# Side-chain changes in a nanobody against a DUF4926 protein

The starting design was a 117-residue nanobody modelled against the strands and neighbouring loops of a DUF4926 domain-containing protein from Gammaproteobacteria.

Target sequence: MCLGCFKSLREYDVVKVITEVKEQPKIEIGDIGTILLIFNNGEAFEVENILNNGDTKWQSTLTRKQIKWVKASE

Starting design: QVQLQESGGGLVQPGGSLRLSCAASGFTSEILAERWYRQAPGEEREFVAFISVGSGRTNYADSVKGRFTISRDNGKNTLYLQMNSLKPEDTAVYFCVAFLDGLSMSWGQGTQVTVSS

Co-folded model of the target and the binder:
């Protein structure tokens, strides 16, 4: 039972990186990203960070513990 | 444990094409997704292309869209990157990476691509 889980994340939800991601230094704590895919029943997430100019800063798979929900997709 | 072996790198002139391959072996976990990263000298690794094994969904860094195509031959457990219209800024070591059912990533050792006139 997940007592602290008040929000199930969905594709295209906006999340924030809240932990250091080893061996991927372009990923910084505080970065905002969009969920592209969900793996293993919500245990891991493919996330992309797109800069304001439309360029990809990074894309990687992050675990539920590495991210925090910010807002839903439209 | 999964082992990834890249091949197909080399020296090519601007405007040329290369096809990279990444063969996966030694499976103890199912591969759920694969991707290519690259690292130019003095720079950090950057994302290039992604493919989901189950659905076949793909995504690309903006800098390679329209020029690179990621694909996978599931029968051979081999990941490909078709690189067309190569530019000097594509010069890098290219790594294949597999995301596994156990929530871990496995990295290849990389293959050098050099685009120079």
């Amino acid at each position: 039972m997940c007592l602290g889980c008040f929000k199930s994340l969905r594709e295209y939800d906006v999340v924030k990186v809240i932990t250091e991601v080893k061996e991927q230094p372009k990923i910084e704590i505080g970065d905002i990203g969009t969920i592209l895919l969900i793996f293993n029943n919500g245990e891991a997430f493919e996330v992309e960070n797109i800069l304001n100019n439309g360029d990809t800063k990074w894309q990687s798979t992050l675990t539920r513990k590495q991210i925090k929900w910010v807002k839903a997709s439209e | 444990q999964v082992q990834l072996q890249e091949s197909g790198g080399g020296l090519v002139q601007p405007g040329g094409s290369l096809r990279l391959s990444c063969a996966a072996s030694g499976f103890t976990s199912e591969i759920l997704a694969e991707r290519w990263y690259r690292q130019a000298p003095g720079e950090e690794r950057e994302f290039v292309a992604f493919i989901s094994v189950g659905s076949g969904r793909t995504n690309y860094a903006d800098s390679v869209k329209g020029r690179f195509t990621i694909s996978r031959d599931n029968g051979k457990n081999t990941l490909y990157l078709q690189m067309n219209s190569l530019k000097p800024e594509d010069t890098a070591v290219y790594f294949c990476v597999a995301f596994l059912d156990g929530l871990s990533m496995s990295w290849g050792q990389g293959t050098q691509v050099t685009v120079s006139s």

Residues are numbered sequentially along each chain, not by an antibody scheme. All three binding loops converged on target Phe39, through Leu32 and Ala33 of CDR1, Phe50 of CDR2 and Phe99 of CDR3. Binder Arg35 and Arg57 formed salt bridges with target Glu46 and Glu11, respectively, while the framework reached target Gln24, Lys26 and Gln59. Every structure here was computed, and every binding outcome is a prediction from those models, not a measurement.

1. Consider Ala33 to Val in CDR1, which greatly worsened predicted binding. Alanine had rested against target Phe39, whereas the variant could not be placed reliably. There may have been too little room for a branched side chain.

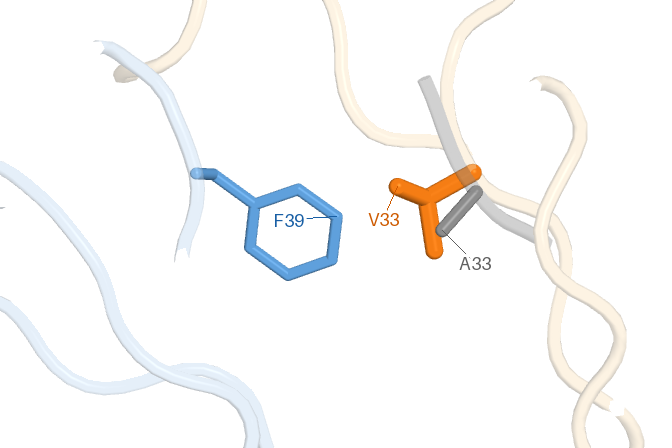
Ala33 to Val, overlaid on the earlier pose beside target Phe39, with the old side chain gray, the new one orange and the target blue. Throughout, dashed lines are the polar contacts of just the one model drawn; only those that persist from model to model count as bonds in the text.

2. With Phe99 changed to Leu in CDR3, the complex was predicted to form more readily. Leucine retained the contacts with target Phe39 and Thr61, while binder Leu103 took over the one with target Ala44. The site evidently did not require a ring, and this became the best design so far.

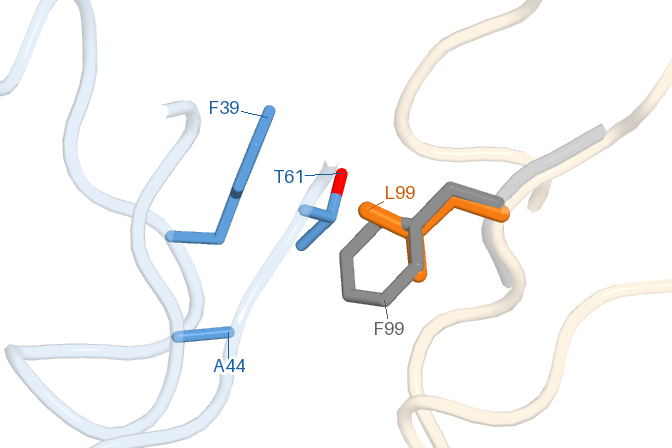
Phe99 to Leu, with target Phe39, Ala44 and Thr61.

3. Against the best design so far, Ser104 to Thr with Met105 to Phe gave stronger predicted binding. Neither residue at CDR3 position 104 touched the target steadily. Methionine had packed against target Thr61, while phenylalanine brushed target Gln24, Ser60 and Thr61. The broader ring may have helped, although the two changes were not separated. Both were kept.

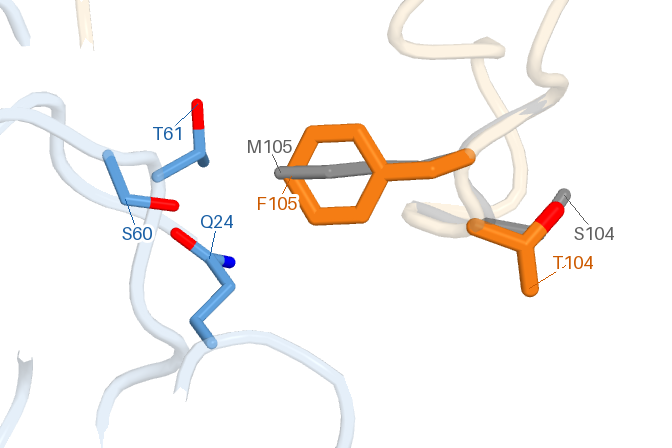
Ser104 to Thr and Met105 to Phe, with target Gln24, Ser60 and Thr61.

4. Consider Leu32 to Glu in CDR1 with Arg57 to Lys in CDR2, which made predicted binding far worse. Leucine had lain against target Phe39, and arginine had engaged target Glu11, Tyr12, Leu36 and Leu37. No dependable arrangement emerged afterwards. Either a charge beside the aromatic ring or the loss of arginine's hydrogen bonds could have been responsible.

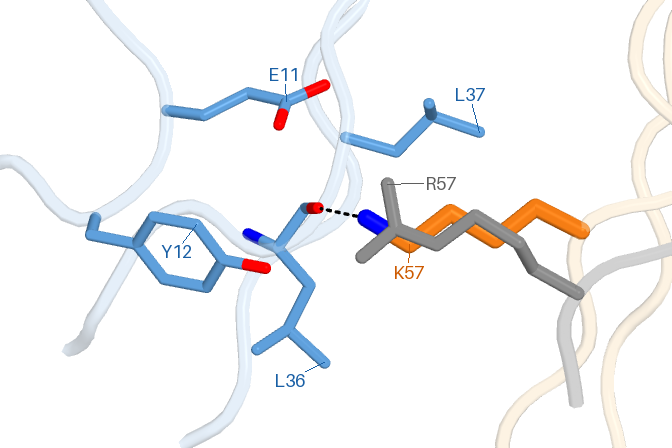
Arg57 to Lys, with target Glu11, Tyr12, Leu36 and Leu37.

5. When Leu99 returned to Phe and Phe105 changed to Gly, the complex was expected to form far less readily. Both CDR3 residues had reached target Thr61, but the variant's placement was uncertain. Glycine removes a side chain and frees the backbone, which may have unsettled the loop.

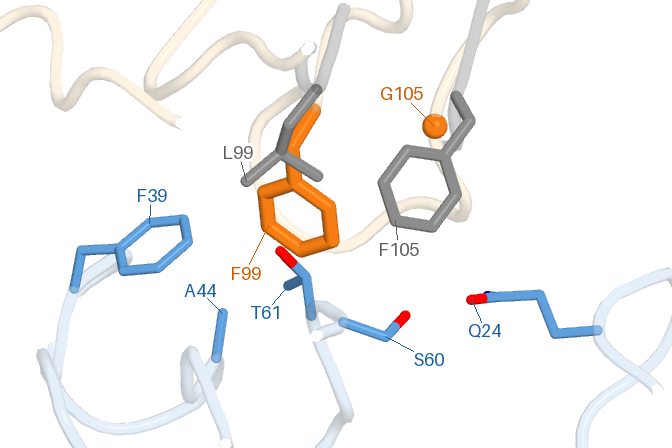
Leu99 to Phe and Phe105 to Gly, with target Gln24, Phe39 and Thr61.

6. Compared with the best design so far, Leu99 to Phe alone was about equivalent in predicted binding. The ring regained target Ala44 alongside Phe39 and Thr61. Leucine stayed, though its earlier advantage apparently depended on the surrounding loop. This result pointed to Gly105 as the main liability in variant 5.

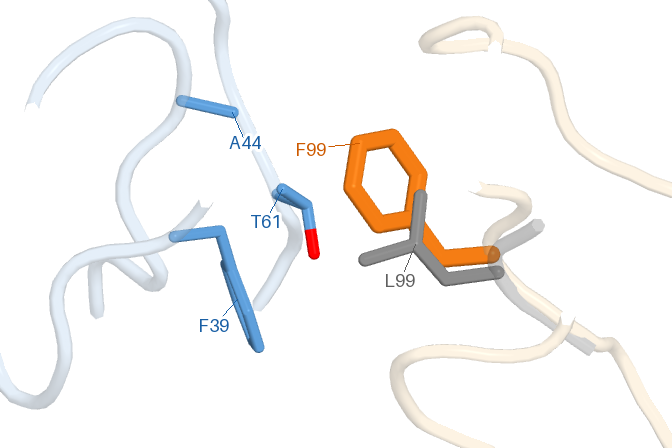
Leu99 to Phe, with target Phe39, Ala44 and Thr61.

7. Consider Arg57 to Ile with Asn59 to Arg in CDR2, which sharply reduced predicted binding. Arg57 had paired with target Glu11, and binder Asn59 had hydrogen-bonded to target Glu48 and Gln59. The variant found no convincing position, perhaps because those polar links were disrupted or the new arginine was too long.

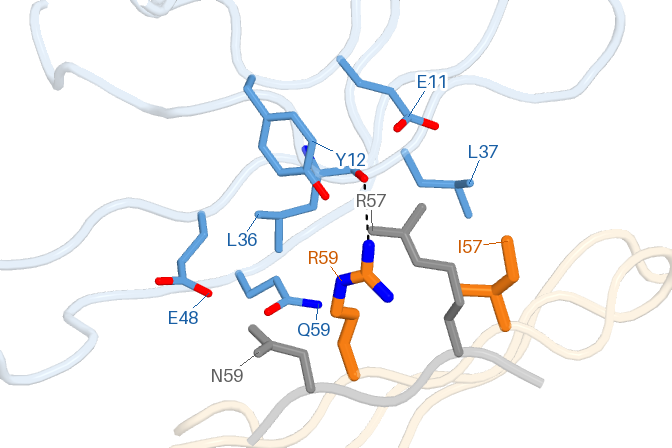
Arg57 to Ile and Asn59 to Arg, with target Glu11, Leu36, Glu48 and Gln59.

8. With Asp101 changed to Ser and Gly102 to Asp in CDR3, the complex was predicted to form more readily. Asp101 had only grazed target Asn40, whereas Ser101 hydrogen-bonded to it through the backbone. Position 102 made no lasting contact either way, so the benefit may have come from loop shape. Both changes were carried forward.

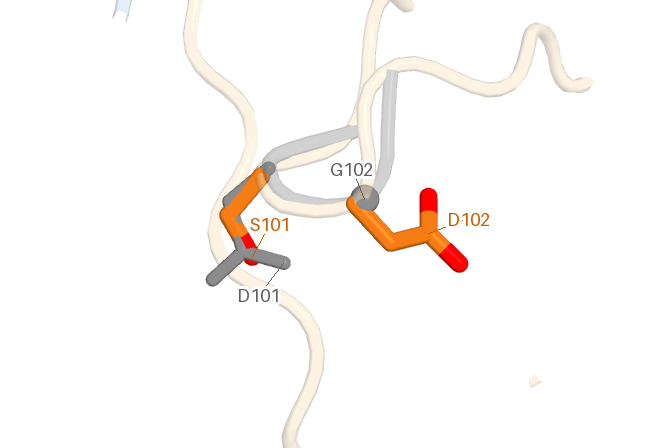
Asp101 to Ser and Gly102 to Asp, with no target residue close enough to draw.

9. Against the best design so far, Phe50 to Tyr with Ser101 to Arg gave far weaker predicted binding. Phe50 had nestled against target Leu37, Phe39 and Glu46, and Ser101 had bonded to target Asn40. With no trustworthy model of the new complex, either the added hydroxyl or the bulky arginine was a plausible cause.

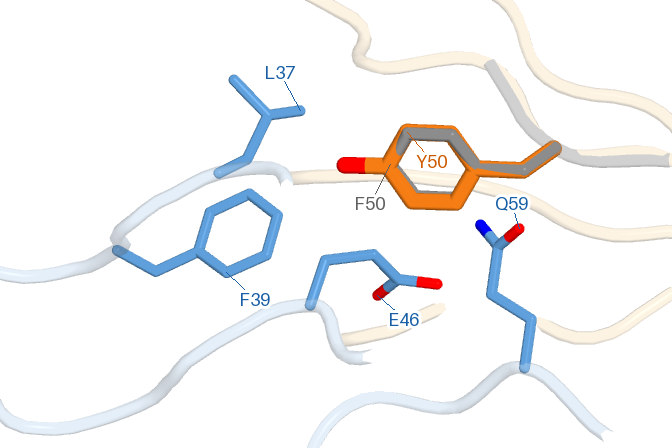
Phe50 to Tyr, overlaid on the earlier pose with target Leu37, Phe39, Glu46 and Gln59.

10. Consider Ser52 to Ala in CDR2, which left predicted binding about the same. Both side chains only skimmed target Leu37, suggesting that the hydroxyl mattered little. Elsewhere, binder Arg45 gained a hydrogen bond to the backbone of target Glu23. Serine was retained.

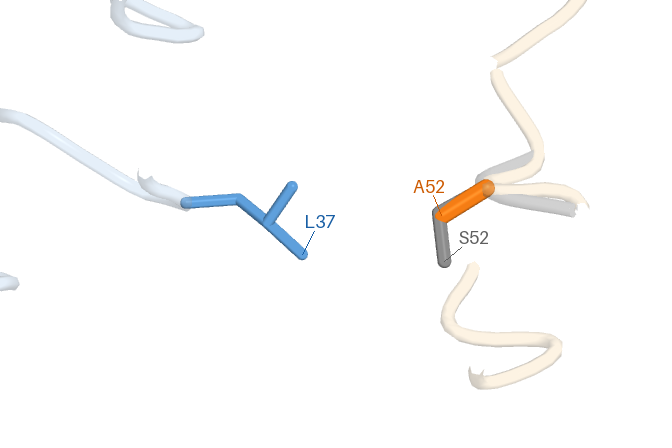
Ser52 to Ala, with target Leu37.

11. When Glu30 changed to Ser in CDR1 and Thr104 to Ser in CDR3, the complex was expected to form about as readily. Neither position engaged the target consistently before or after, and neither change was kept.

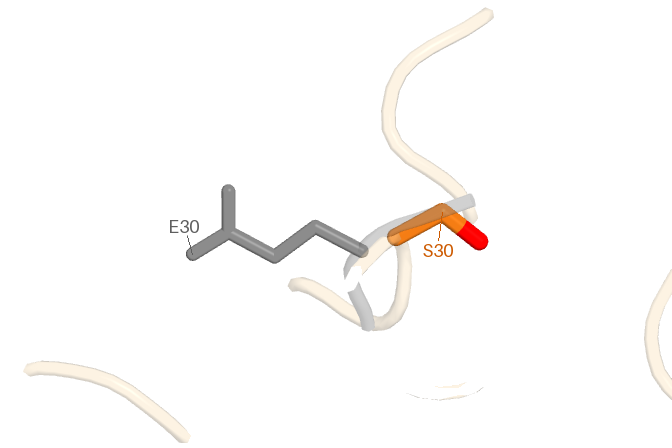
Glu30 to Ser, with no target residue near enough to show.

12. Relative to the best design so far, Phe105 to Leu gave weaker predicted binding. The ring had by now settled against target Thr61, but leucine held no steady contact. The smaller side chain probably could not cover the same surface.

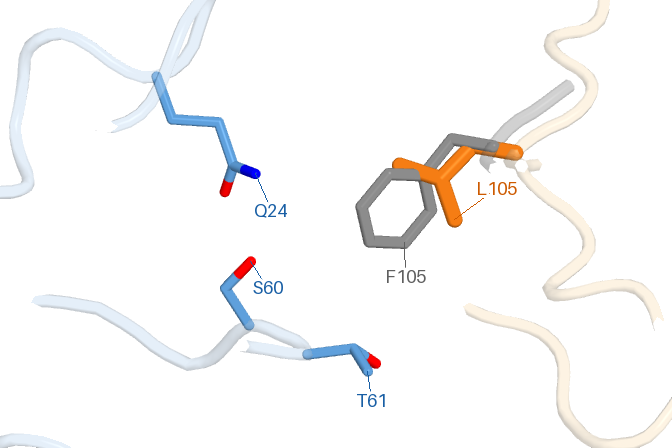
Phe105 to Leu, with target Gln24, Ser60 and Thr61.

13. Consider Phe50 to Tyr alone, which greatly worsened predicted binding. Packing against target Leu37, Phe39 and Glu46 gave way to an uncertain placement. One hydroxyl was thus enough to account for variant 9, perhaps because it crowded the site or was buried without a partner.

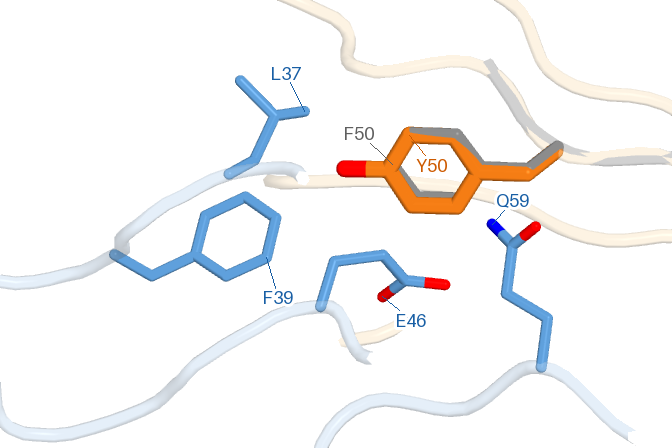
Phe50 to Tyr, superimposed on the earlier pose with target Leu37, Phe39, Glu46 and Gln59.

14. With Phe50 changed to Glu and Asn59 to His, the complex was predicted to form far less readily. No reliable arrangement replaced the ring's packing and the asparagine's bonds to target Glu48 and Gln59. Glutamate would plausibly be repelled by target Glu46, although histidine may also have contributed.

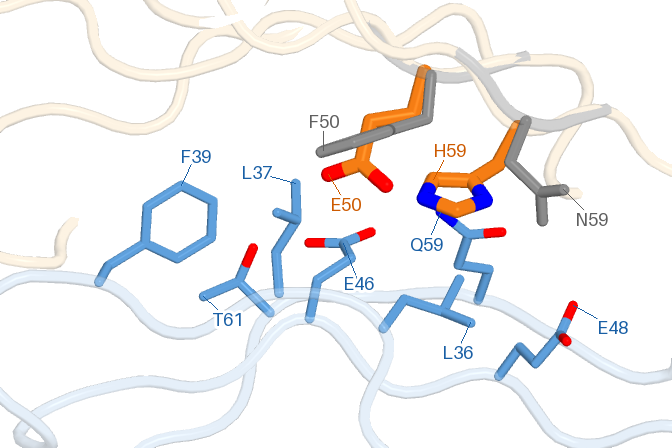
Phe50 to Glu and Asn59 to His, overlaid on the earlier pose with target Phe39, Glu46, Glu48 and Gln59.

15. Against the best design so far, Phe105 to Ile was predicted to bind more weakly. Like leucine, isoleucine lost the contact with target Thr61, and binder Ala61 also parted from target Thr56. Hydrophobicity alone seemed insufficient at position 105.

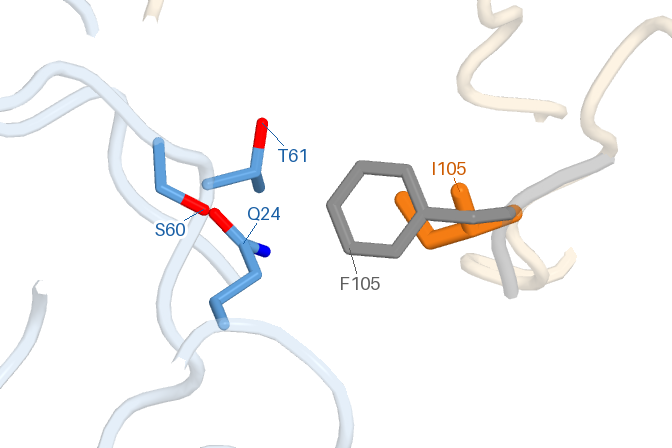
Phe105 to Ile, with target Gln24, Ser60 and Thr61.

16. Consider Arg35 to Thr in CDR1, which improved predicted binding. Arginine had made a salt bridge with target Glu46 and a hydrogen bond to target Thr61, whereas threonine merely brushed the latter. Other contacts shifted too. Binder Leu32 moved from target Phe39 to Asn40, binder Tyr37 packed against target Gln24, and binder Arg45 gained a salt bridge with target Glu23 as binder Glu46 lost its own with target Lys26. Removing the long side chain may have let the nanobody settle differently. The change was kept.

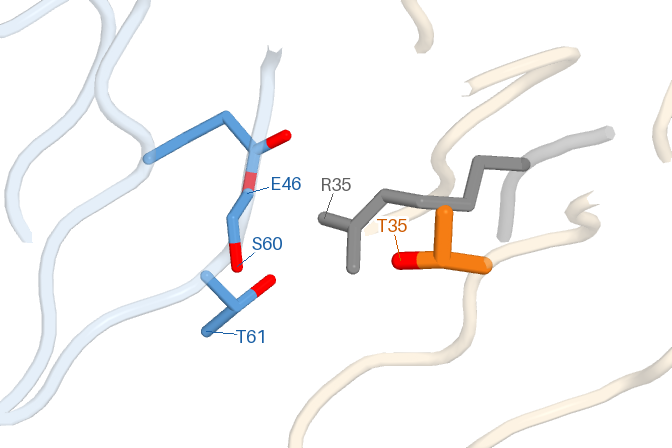
Arg35 to Thr, with target Glu46, Ser60 and Thr61.

17. When Phe105 changed to Ile in this new background, the complex was expected to form far less readily. The ring had spanned target Thr61 and Thr63, while isoleucine scarcely reached Thr61. Despite contacts gained elsewhere, the penalty exceeded that in variant 15, possibly because the ring now carried more of the interface.

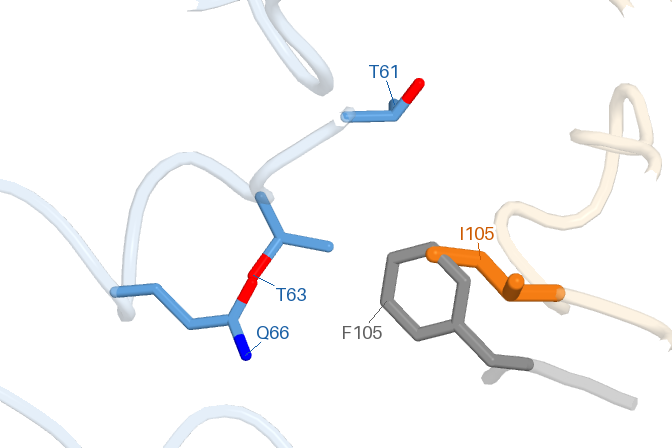
Phe105 to Ile, with target Thr61, Thr63 and Gln66.

18. Compared with the best design so far, Phe50 to Lys with Phe105 to Trp gave far weaker predicted binding. The two rings had covered the patches around target Phe39 and Thr61, and the variant could not be positioned with confidence. Burying lysine's charge was a likely cost, but tryptophan's own effect remained unknown.

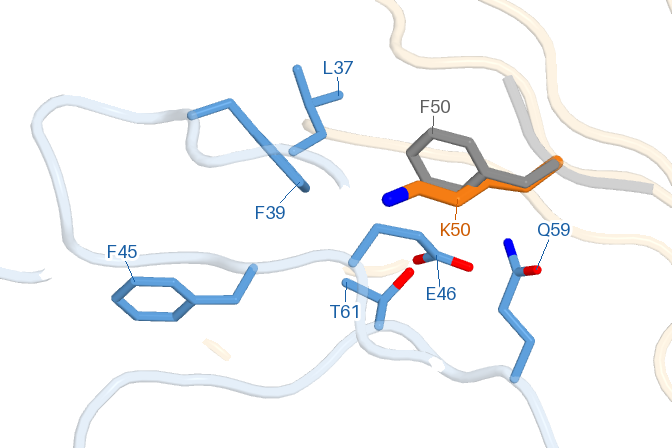
Phe50 to Lys, overlaid on the earlier pose with target Leu37, Phe39 and Glu46.

19. Consider Arg57 to Gln, which left predicted binding essentially unchanged. Glutamine still lay against target Leu37 but lacked the bonds to target Glu11 and Leu36, and binder Asn59 lost its bond to target Gln59. The salt bridge therefore appeared dispensable here, casting some suspicion on the accompanying changes in variants 4 and 7. Arginine was retained.

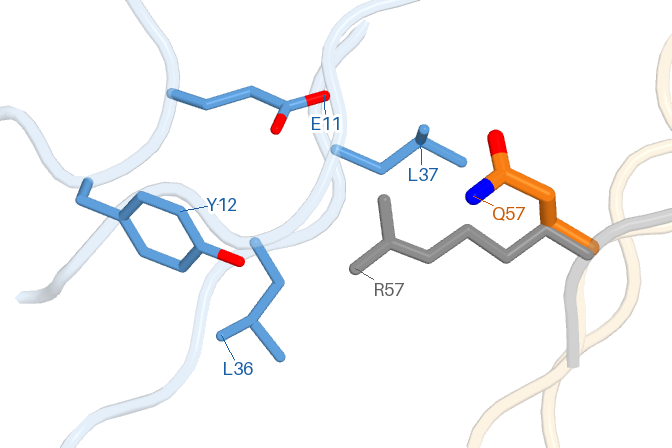
Arg57 to Gln, with target Glu11, Tyr12, Leu36 and Leu37.

The best design overall was variant 16, which carried Arg35 to Thr, Phe99 to Leu, Asp101 to Ser, Gly102 to Asp, Ser104 to Thr and Met105 to Phe. Its interface was modelled with confidence, and its predicted binding was far better than that of the starting design.

Final design: QVQLQESGGGLVQPGGSLRLSCAASGFTSEILAETWYRQAPGEEREFVAFISVGSGRTNYADSVKGRFTISRDNGKNTLYLQMNSLKPEDTAVYFCVALLSDLTFSWGQGTQVTVSS

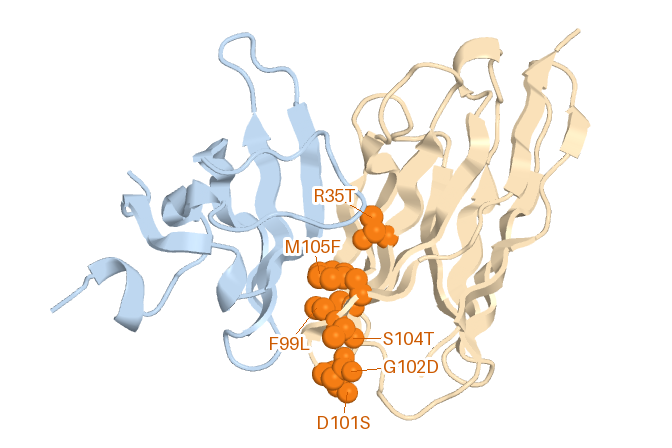
The final complex, with the target pale blue, the binder pale orange and the side chains that differ from the start as orange spheres.

The predictions favored close nonpolar packing around target Leu37 and Phe39, supplied by phenylalanine at binder position 50, a small alanine at 33, and leucine or phenylalanine at 99. They also favored phenylalanine at 105, lying across target Thr61 and Thr63, and compact threonine over arginine at 35, even at the cost of a salt bridge. Binder Ser101 and Asp102 were preferred as a pair, while positions 30, 52 and 104 tolerated small side chains and 57 accepted glutamine. The changes to avoid were valine at 33, tyrosine at 50, and leucine, isoleucine or glycine at 105. Charges at 32 or 50 and larger residues at 59 also looked unfavorable, although they were tried only alongside other changes.